# Fitting a helical minibinder to a DUF4402 domain

How does a helix hold on to an exposed β-sheet surface where aromatic rings lie among polar side chains, bordered by loops that mix acidic and greasy residues? Nonpolar surface gains from being covered, but any polar group stripped of water needs a new partner. That is the problem posed by this site on a DUF4402 domain-containing protein from Flavobacterium.

Target sequence: MKKIIYCLFLTAALITSCSSSDDFEVTTPDGFATTPVSGVIYDESFVIGGGTSRAIELNGTSSLYIYLDANVIGCDSEVESPIWISVPATVGTYSRSQGEMTLQFRDVNSDDFEGSLDAEIEIISITETTVKGKVKATGFYEDENNINGTFEVIYCSL

Starting binder: MDNLSKAQKIFLLAADQFKYSAVNVLIKSGMKKLTEEDLEKLKKRLEDLIEAAEEVIEEAKENQ

Co-folded model of the target and the binder:
């Protein structure tokens, strides 16, 4: 308890001591960052550089499968990215806690992986070429696996 | 999720991982890039899912 309280007070003091800037938005009221997806994945800093998405219909239900990557990738790229998401292929907001979507963190340097039980995603738009949204998540086993922010990814035909 | 046991959470996560592997196989098959290693990983994720399901089943028997 004392270490947690000390960290919170230090963080609050640093925030109040730092100059604020109107040029930055950290999060919206629902906790999504307004900047591109970033965070930490298996001890490496992650900043989104690109991604792909594919829609697959099974038994009358269409799902969107999204890969987020630190590099620019295309529809012919290897499907081995640090973030994988499964979500309904429709505009809306979805959460893992309601059983509506899934998200996994993957270590691209090994076979290590884990899921998230707190992931939330908004699919803002789906066009013939592009899927836009915002996502936030922490890992189930390692809360140091985390991301938050916006994405814009290529829509690939399957 | 608040009322789920640890075994139930692990089971849900194992099911998610199996889905990842299955979708990966489908996409790689369509790209003509599927490998034997991909199939071995799929089988491993199925084994993990079965083990997680067994823990949930055992927990359910204890609560009868």
């Amino acid at each position: 308890m004392k270490k947690i309280i000390y960290c919170l007070f230090l963080t609050a003091a640093l925030i109040t001591s730092c100059s604020s800037s109107d040029d930055f938005e950290v999060t919206t009221p629902d906790g999504f960052a307004t900047t591109p997806v970033s965070g930490v994945i298996y001890d490496e800093s992650f900043v989104i550089g690109g991604g792909t998405s594919r829609a697959i219909e099974l038994n009358g239900t269409s799902s969107l499968y999204i890969y987020l990557d630190a590099n620019v990738i295309g529809c012919d790229s290897e499907v081995e990215s640090p973030i994988w998401i499964s979500v309904p292929a429709t505009v809306g907001t979805y959460s893992r806690s309601q059983g509506e979507m899934t998200l996994q963190f993957r270590d691209v340097n090994s076979d290590d992986f884990e899921g998230s039980l707190d992931a939330e995603i908004e699919i803002i738009s789906i066009t013939e070429t592009t899927v836009k949204g915002k996502v936030k998540a922490t890992g189930f086993y390692e809360d140091e696996n985390n991301i938050n922010g916006t994405f814009e990814v290529i829509y690939c035909s399957l | 999720m608040d009322n789920l046991s640890k075994a139930q959470k692990i089971f849900l996560l194992a099911a998610d991982q199996f889905k990842y592997s299955a979708v990966n196989v489908l996409i790689k098959s369509g790209m003509k890039k599927l490998t034997e290693e991909d199939l071995e990983k799929l089988k491993k994720r199925l084994e993990d899912l079965i083990e997680a399901a067994e823990e949930v089943i055992e927990e359910a028997k204890e609560n009868q």

The binder has 64 residues and meets the target mainly through its first helix, with some support from the second. Nothing here is measured in a lab: every structure and outcome is a computed prediction. Each round makes one mutation in the running best, initially the starting binder, and only improvements are carried forward.

## The middle of the first helix

Round 1 makes Asp16→Tyr, and the predicted interface is far less stable. The binder's Asp16 forms a salt bridge with target Arg96 and rests against target Thr102. Tyrosine still hydrogen-bonds to that arginine and reaches target Gly115, but it is bulky and neutral. The added contact apparently cannot replace a compact charge pair, and Asp16 stays.

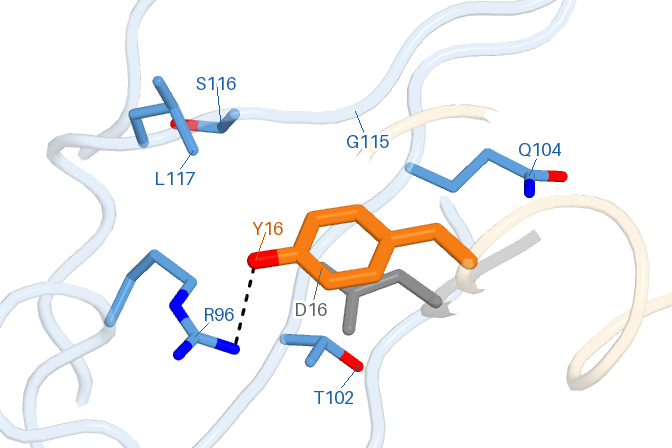
Asp16→Tyr, with the old side chain in gray, the new one in orange and target residues, including Arg96, Thr102 and Gly115, in blue. These views use one predicted model apiece and draw its polar contacts as dashes; the description keeps to bonds found in a majority of the models.

Round 2 makes Tyr20→Phe. Put simply, the binder is expected to stick more tightly. The tyrosine lies against target Trp84, Gln104 and Arg106, hydrogen-bonding to the arginine. Phenylalanine gives up Arg106, keeps the other two, and adds target Tyr65, Ile85, Ser86, Thr102 and Leu103. Without the hydroxyl, the ring seems able to settle more fully onto the strands. This variant becomes the running best.

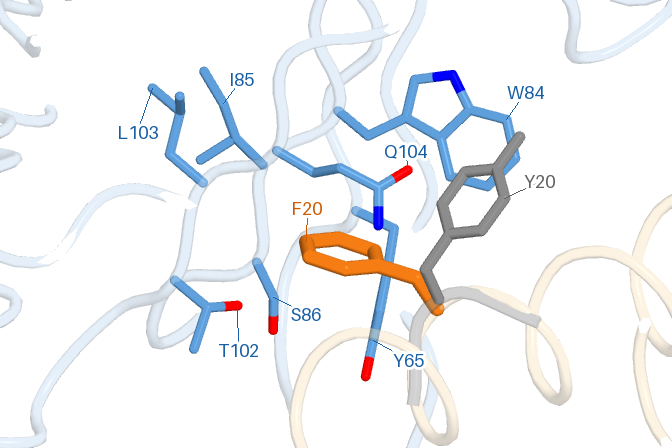
Tyr20→Phe among target Tyr65, Trp84, Ser86, Thr102 and Gln104.

Round 3 tries Lys19→Glu, which, per the model, probably does not alter affinity. The binder's lysine only grazes target Tyr65, Ser86 and Thr102, whereas glutamate hydrogen-bonds to Tyr65 and Ser86. Those bonds may merely repay the cost of drawing a carboxylate away from water. Lys19 is retained.

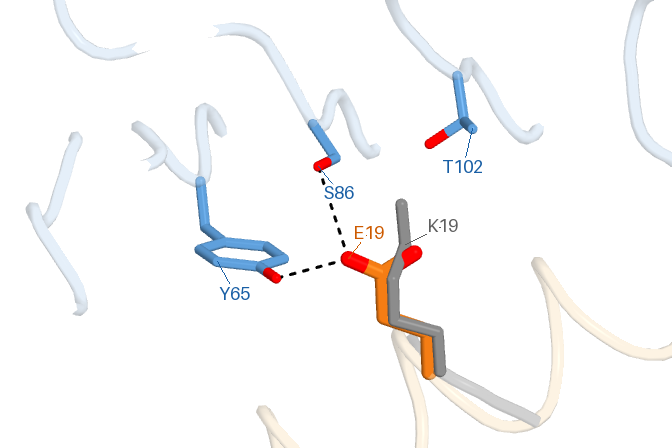
Lys19→Glu beside target Tyr65, Ser86 and Thr102.

After Asp16→Glu in round 4, the modelled interface is much less stable. Glutamate preserves both the salt bridge to target Arg96 and the contact with Thr102, so charge alone is not enough. Elsewhere, binder Met1 loses target Arg96 and Leu117, and binder Phe20 loses target Leu103. Accommodating one extra methylene may nudge the helix out of position. The running best keeps aspartate.

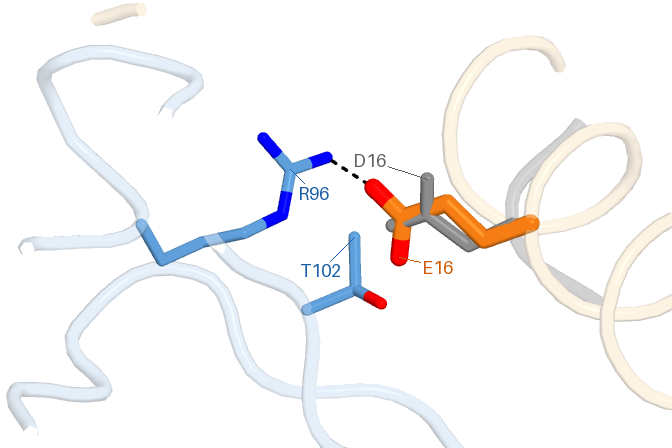
Asp16→Glu with target Arg96 and Thr102.

## Along the acidic loop

Round 5 brings Asn24→Lys, and the binder is predicted to hold the target more tightly. Asparagine touches target Trp84. Lysine keeps that contact, lies along target Val79, hydrogen-bonds to its backbone and forms a salt bridge with Glu80. Meanwhile, binder Lys28 switches from target Glu80 to Glu78, and binder Ile10 meets target Tyr141. The new charge pair is conspicuous, but the benefit could as well come from lysine's hydrocarbon stem replacing a polar amide near Trp84. Lys24 joins Phe20 in the running best.

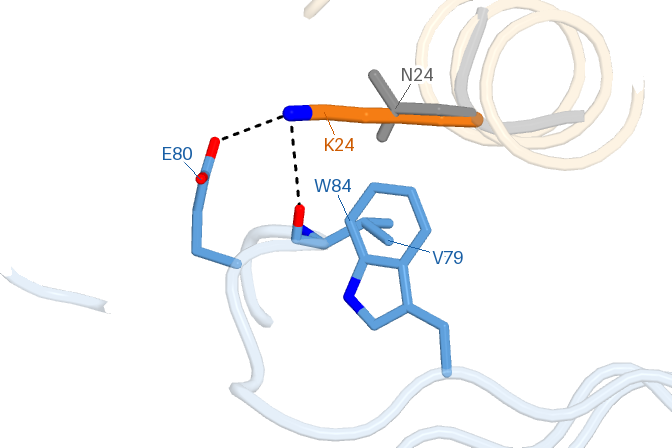
Asn24→Lys next to target Val79, Glu80 and Trp84.

Round 6 tests Met31→Arg, which the model suggests lowers affinity sharply. At the end of the first helix, methionine leans on target Asp76. Arginine makes a salt bridge there and a hydrogen bond to the backbone of target Leu158, but it also brings positive charge close to target Arg54. Binder Lys24 loses its hold on target Val79. Repulsion and this disturbance may outweigh the gains, including new salt bridges elsewhere along the loop, and Met31 stays.

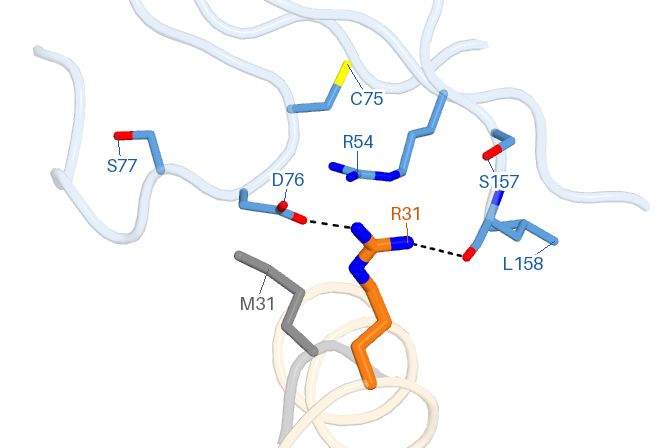
Met31→Arg near target Arg54, Asp76 and Leu158.

## The strand face and the nonpolar patch beside it

With Gln17→Ser in round 7, the computed interface is plausibly more stable. Both side chains, midway along the first helix, hydrogen-bond to target Gln104 and touch target Phe113, though glutamine also presses against Gln104. Serine perhaps supplies the same bond with less crowding and fewer rotatable bonds to immobilize. Ser17 is carried forward.

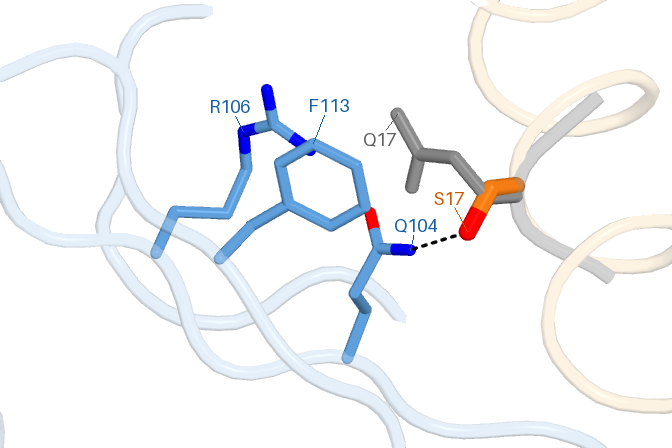
Gln17→Ser with target Gln104, Arg106 and Phe113.

Round 8 makes Leu13→His, and the binder is expected to stick far less tightly. Leucine, one helical turn before Ser17, covers a nonpolar patch formed by target Gly115, Leu117 and Phe140. Histidine leaves that patch for target Phe113 and Glu114. A flat, polar ring is presumably a poor substitute for an aliphatic chain on this surface. Leu13 remains.

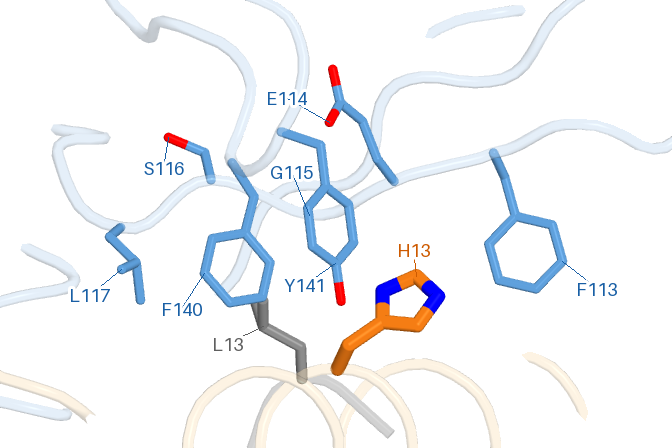
Leu13→His amid target Phe113, Glu114, Gly115, Leu117 and Phe140.

Round 9 tries Leu13→Gly, which, per the model, probably causes a large drop in affinity. With no side chain, the position only skims the target and leaves the patch uncovered. Binder Ser17 also loses its hydrogen bond to target Gln104. Lost packing is the likely cause, perhaps compounded by glycine's tendency to loosen helices, and the mutation is dropped.

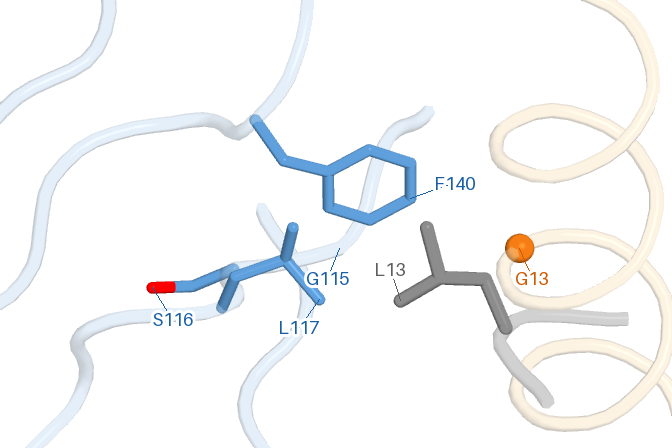
Leu13→Gly opposite target Gly115, Leu117 and Phe140.

After Leu12→Met in round 10, the predicted interface is about as stable as before. Either residue sits at the rim and merely brushes target Arg96, so exchanging one nonpolar chain for another probably changes little that the target encounters. The running best keeps Leu12.

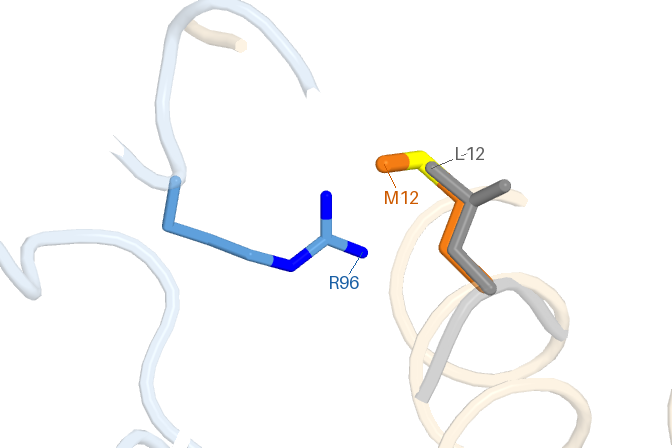
Leu12→Met alongside target Arg96.

Round 11 makes Phe20→His. In plain terms, the modelled binder sticks much as it did. Histidine retains contact with target Tyr65, Trp84, Ile85, Ser86 and Gln104, loses Leu103, and hydrogen-bonds to Thr102. Taken with the tyrosine result, this suggests that the site selects for a compact, flat ring more than for strict hydrophobicity. Phe20 stays.

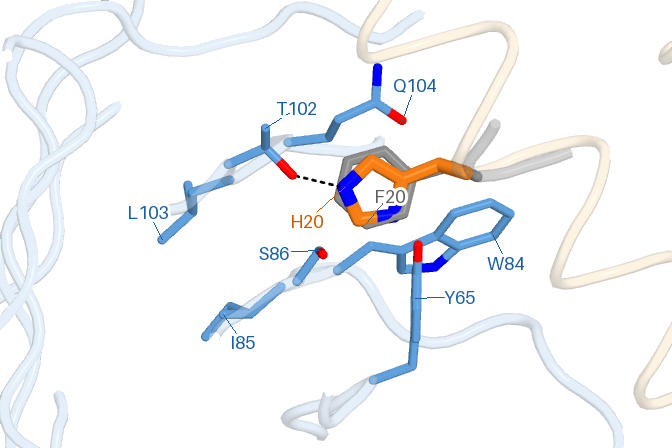
Phe20→His surrounded by target Tyr65, Trp84, Ser86, Thr102 and Gln104.

Round 12 tests Leu13→Met, which probably leaves computed affinity unchanged. Methionine covers target Gly115, Leu117 and Phe140 just as leucine does. Unlike histidine and glycine, it offers a pliable nonpolar chain of similar volume, which appears to be what this patch needs. With no clear gain, Leu13 is kept.

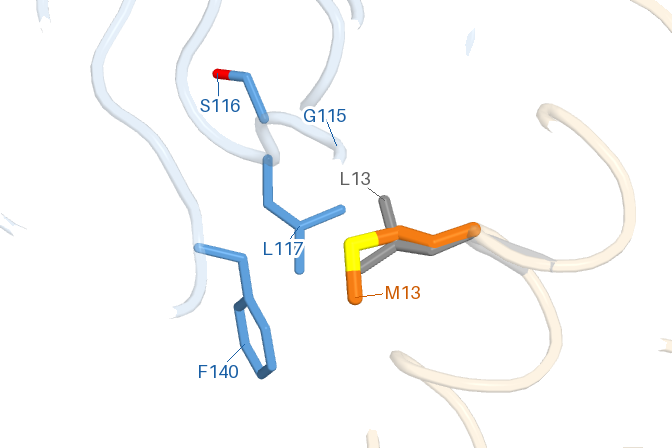
Leu13→Met facing target Gly115, Leu117 and Phe140.

## Around the central ring

Following Ile27→Ala in round 13, the predicted interface is far less stable. Late in the first helix, isoleucine spans target Arg54 and Tyr67 on the strands and Val79 in the loop. Alanine is too short to keep any lasting contact. Binder Lys24 also loses its backbone bond to target Val79, and binder Met31 parts from target Asp76. Isoleucine seems to brace this whole end of the helix, and it stays.

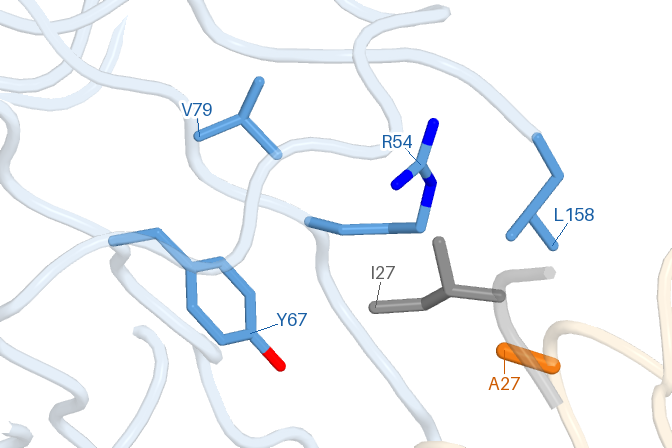
Ile27→Ala with target Arg54, Tyr67, Val79 and Leu158.

Round 14 makes Ser17→Asn, and the binder is expected to stick less tightly. Asparagine keeps the hydrogen bond to target Gln104 and the contact with Phe113, so the contacts do not explain the loss. Since serine also outperforms glutamine, a preference for small size is a reasonable inference. Ser17 remains.

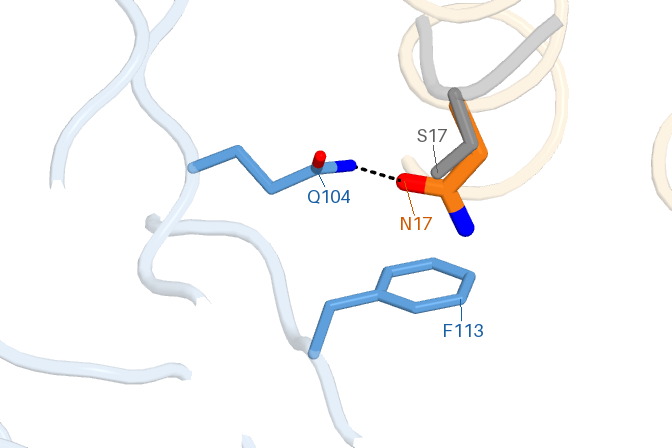
Ser17→Asn beside target Gln104 and Phe113.

Round 15 tries Lys24→Val, which, according to the model, probably makes no real difference to affinity. Valine touches target Trp84 but gives up the interactions with Val79 and the salt bridge to Glu80. Those therefore look dispensable. What valine and lysine share, and asparagine largely lacks, is hydrocarbon surface to lay against the tryptophan. The running best keeps Lys24.

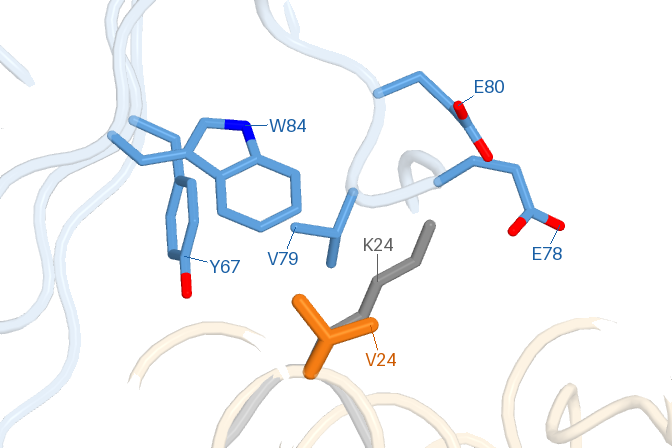
Lys24→Val near target Val79, Glu80 and Trp84.

After Asp16→Leu in round 16, the computed interface is plausibly far less stable. The model cannot place this variant reliably, so its contacts are unknown. Leucine resembles aspartate in its branching but cannot form the salt bridge to target Arg96. Together with tyrosine and glutamate, it suggests that both charge and reach matter here. Asp16 is retained.

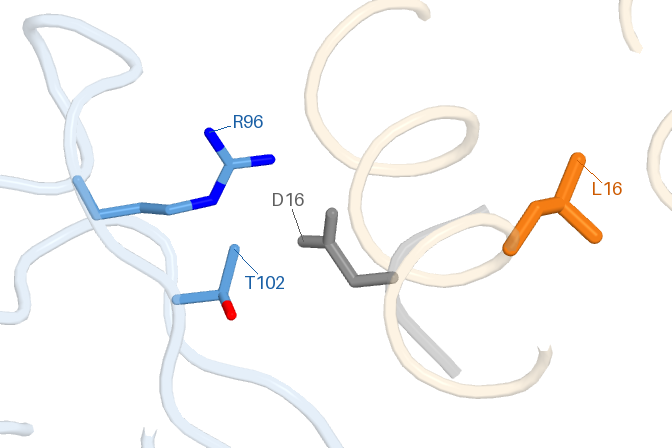
Asp16→Leu, laid onto the earlier design's pose, with target Arg96 and Thr102.

Round 17 makes Ser17→Pro. Put simply, the binder is predicted to stick much less tightly. No trustworthy bound arrangement emerges, so any explanation rests on general chemistry. Proline has no hydroxyl to offer target Gln104, and it lacks the backbone NH that a mid-helix residue needs, so it may kink the binding helix. Serine stays.

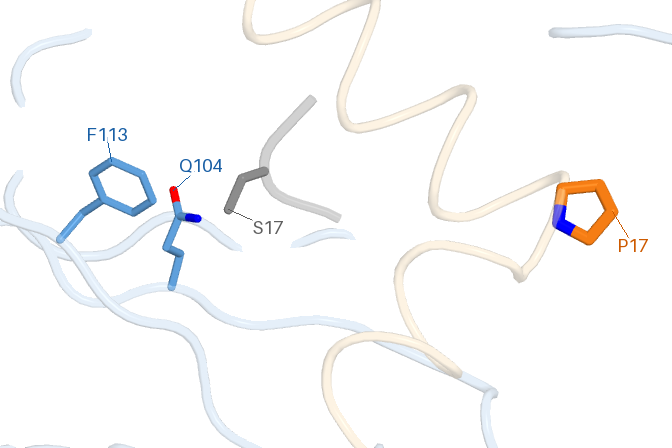
Ser17→Pro, superimposed on the earlier design's pose, with target Gln104 and Phe113.

Round 18 tests Val23→Ile, which, per the model, probably does not alter affinity. One turn beyond binder Phe20, both residues rest on target Ile56 and Tyr65. Binder Lys19 gains hydrogen bonds to target Ser86 and Thr102, and binder Leu26 reaches Ile56, without evident benefit. Valine appears to cover this spot adequately and is kept.

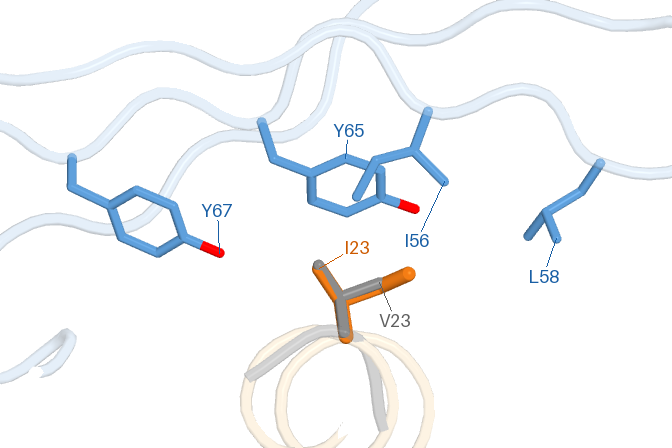
Val23→Ile with target Ile56, Leu58, Tyr65 and Tyr67.

## The interface as a whole

The best design overall carries Gln17→Ser/Tyr20→Phe/Asn24→Lys. It is predicted to bind far better than the starting binder, and its interface is modelled with confidence.

Final sequence: MDNLSKAQKIFLLAADSFKFSAVKVLIKSGMKKLTEEDLEKLKKRLEDLIEAAEEVIEEAKENQ

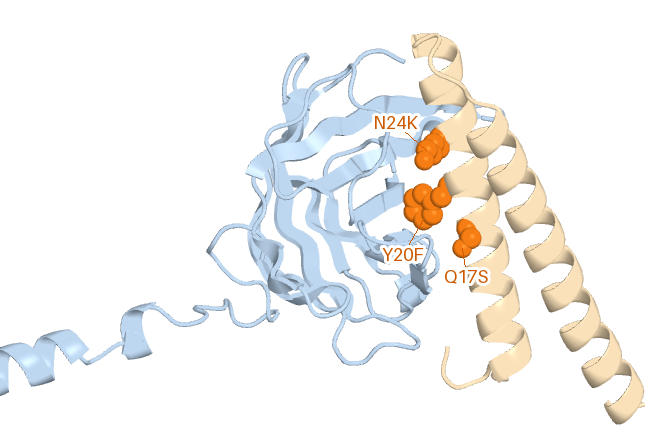
The whole final complex, with the target in pale blue, the binder in pale orange and the side chains changed by Gln17→Ser/Tyr20→Phe/Asn24→Lys as orange spheres.

The predictions favor a helix anchored at binder positions 13, 16, 20 and 27. Position 13 needs a nonpolar chain, leucine or methionine, over target Leu117 and Phe140. Position 16 needs the short carboxylate of aspartate facing target Arg96. Position 20 suits phenylalanine or histidine beside target Trp84, and position 27 calls for nonpolar bulk such as isoleucine against target Tyr67 and Val79. Between these anchors, serine is preferred at 17 and lysine or valine at 24, while positions 12, 19 and 23 tolerate the substitutions tried.

The predictions argue against stripping back the side chains at 13 or 27, putting a polar ring at 13, lengthening or neutralizing Asp16, and keeping the hydroxyl on the ring at 20. They also disfavor amides or proline at 17, and arginine at 31 next to target Arg54. On this surface, a side chain of fitting size and shape is a better guide to predicted affinity than an extra hydrogen bond or salt bridge.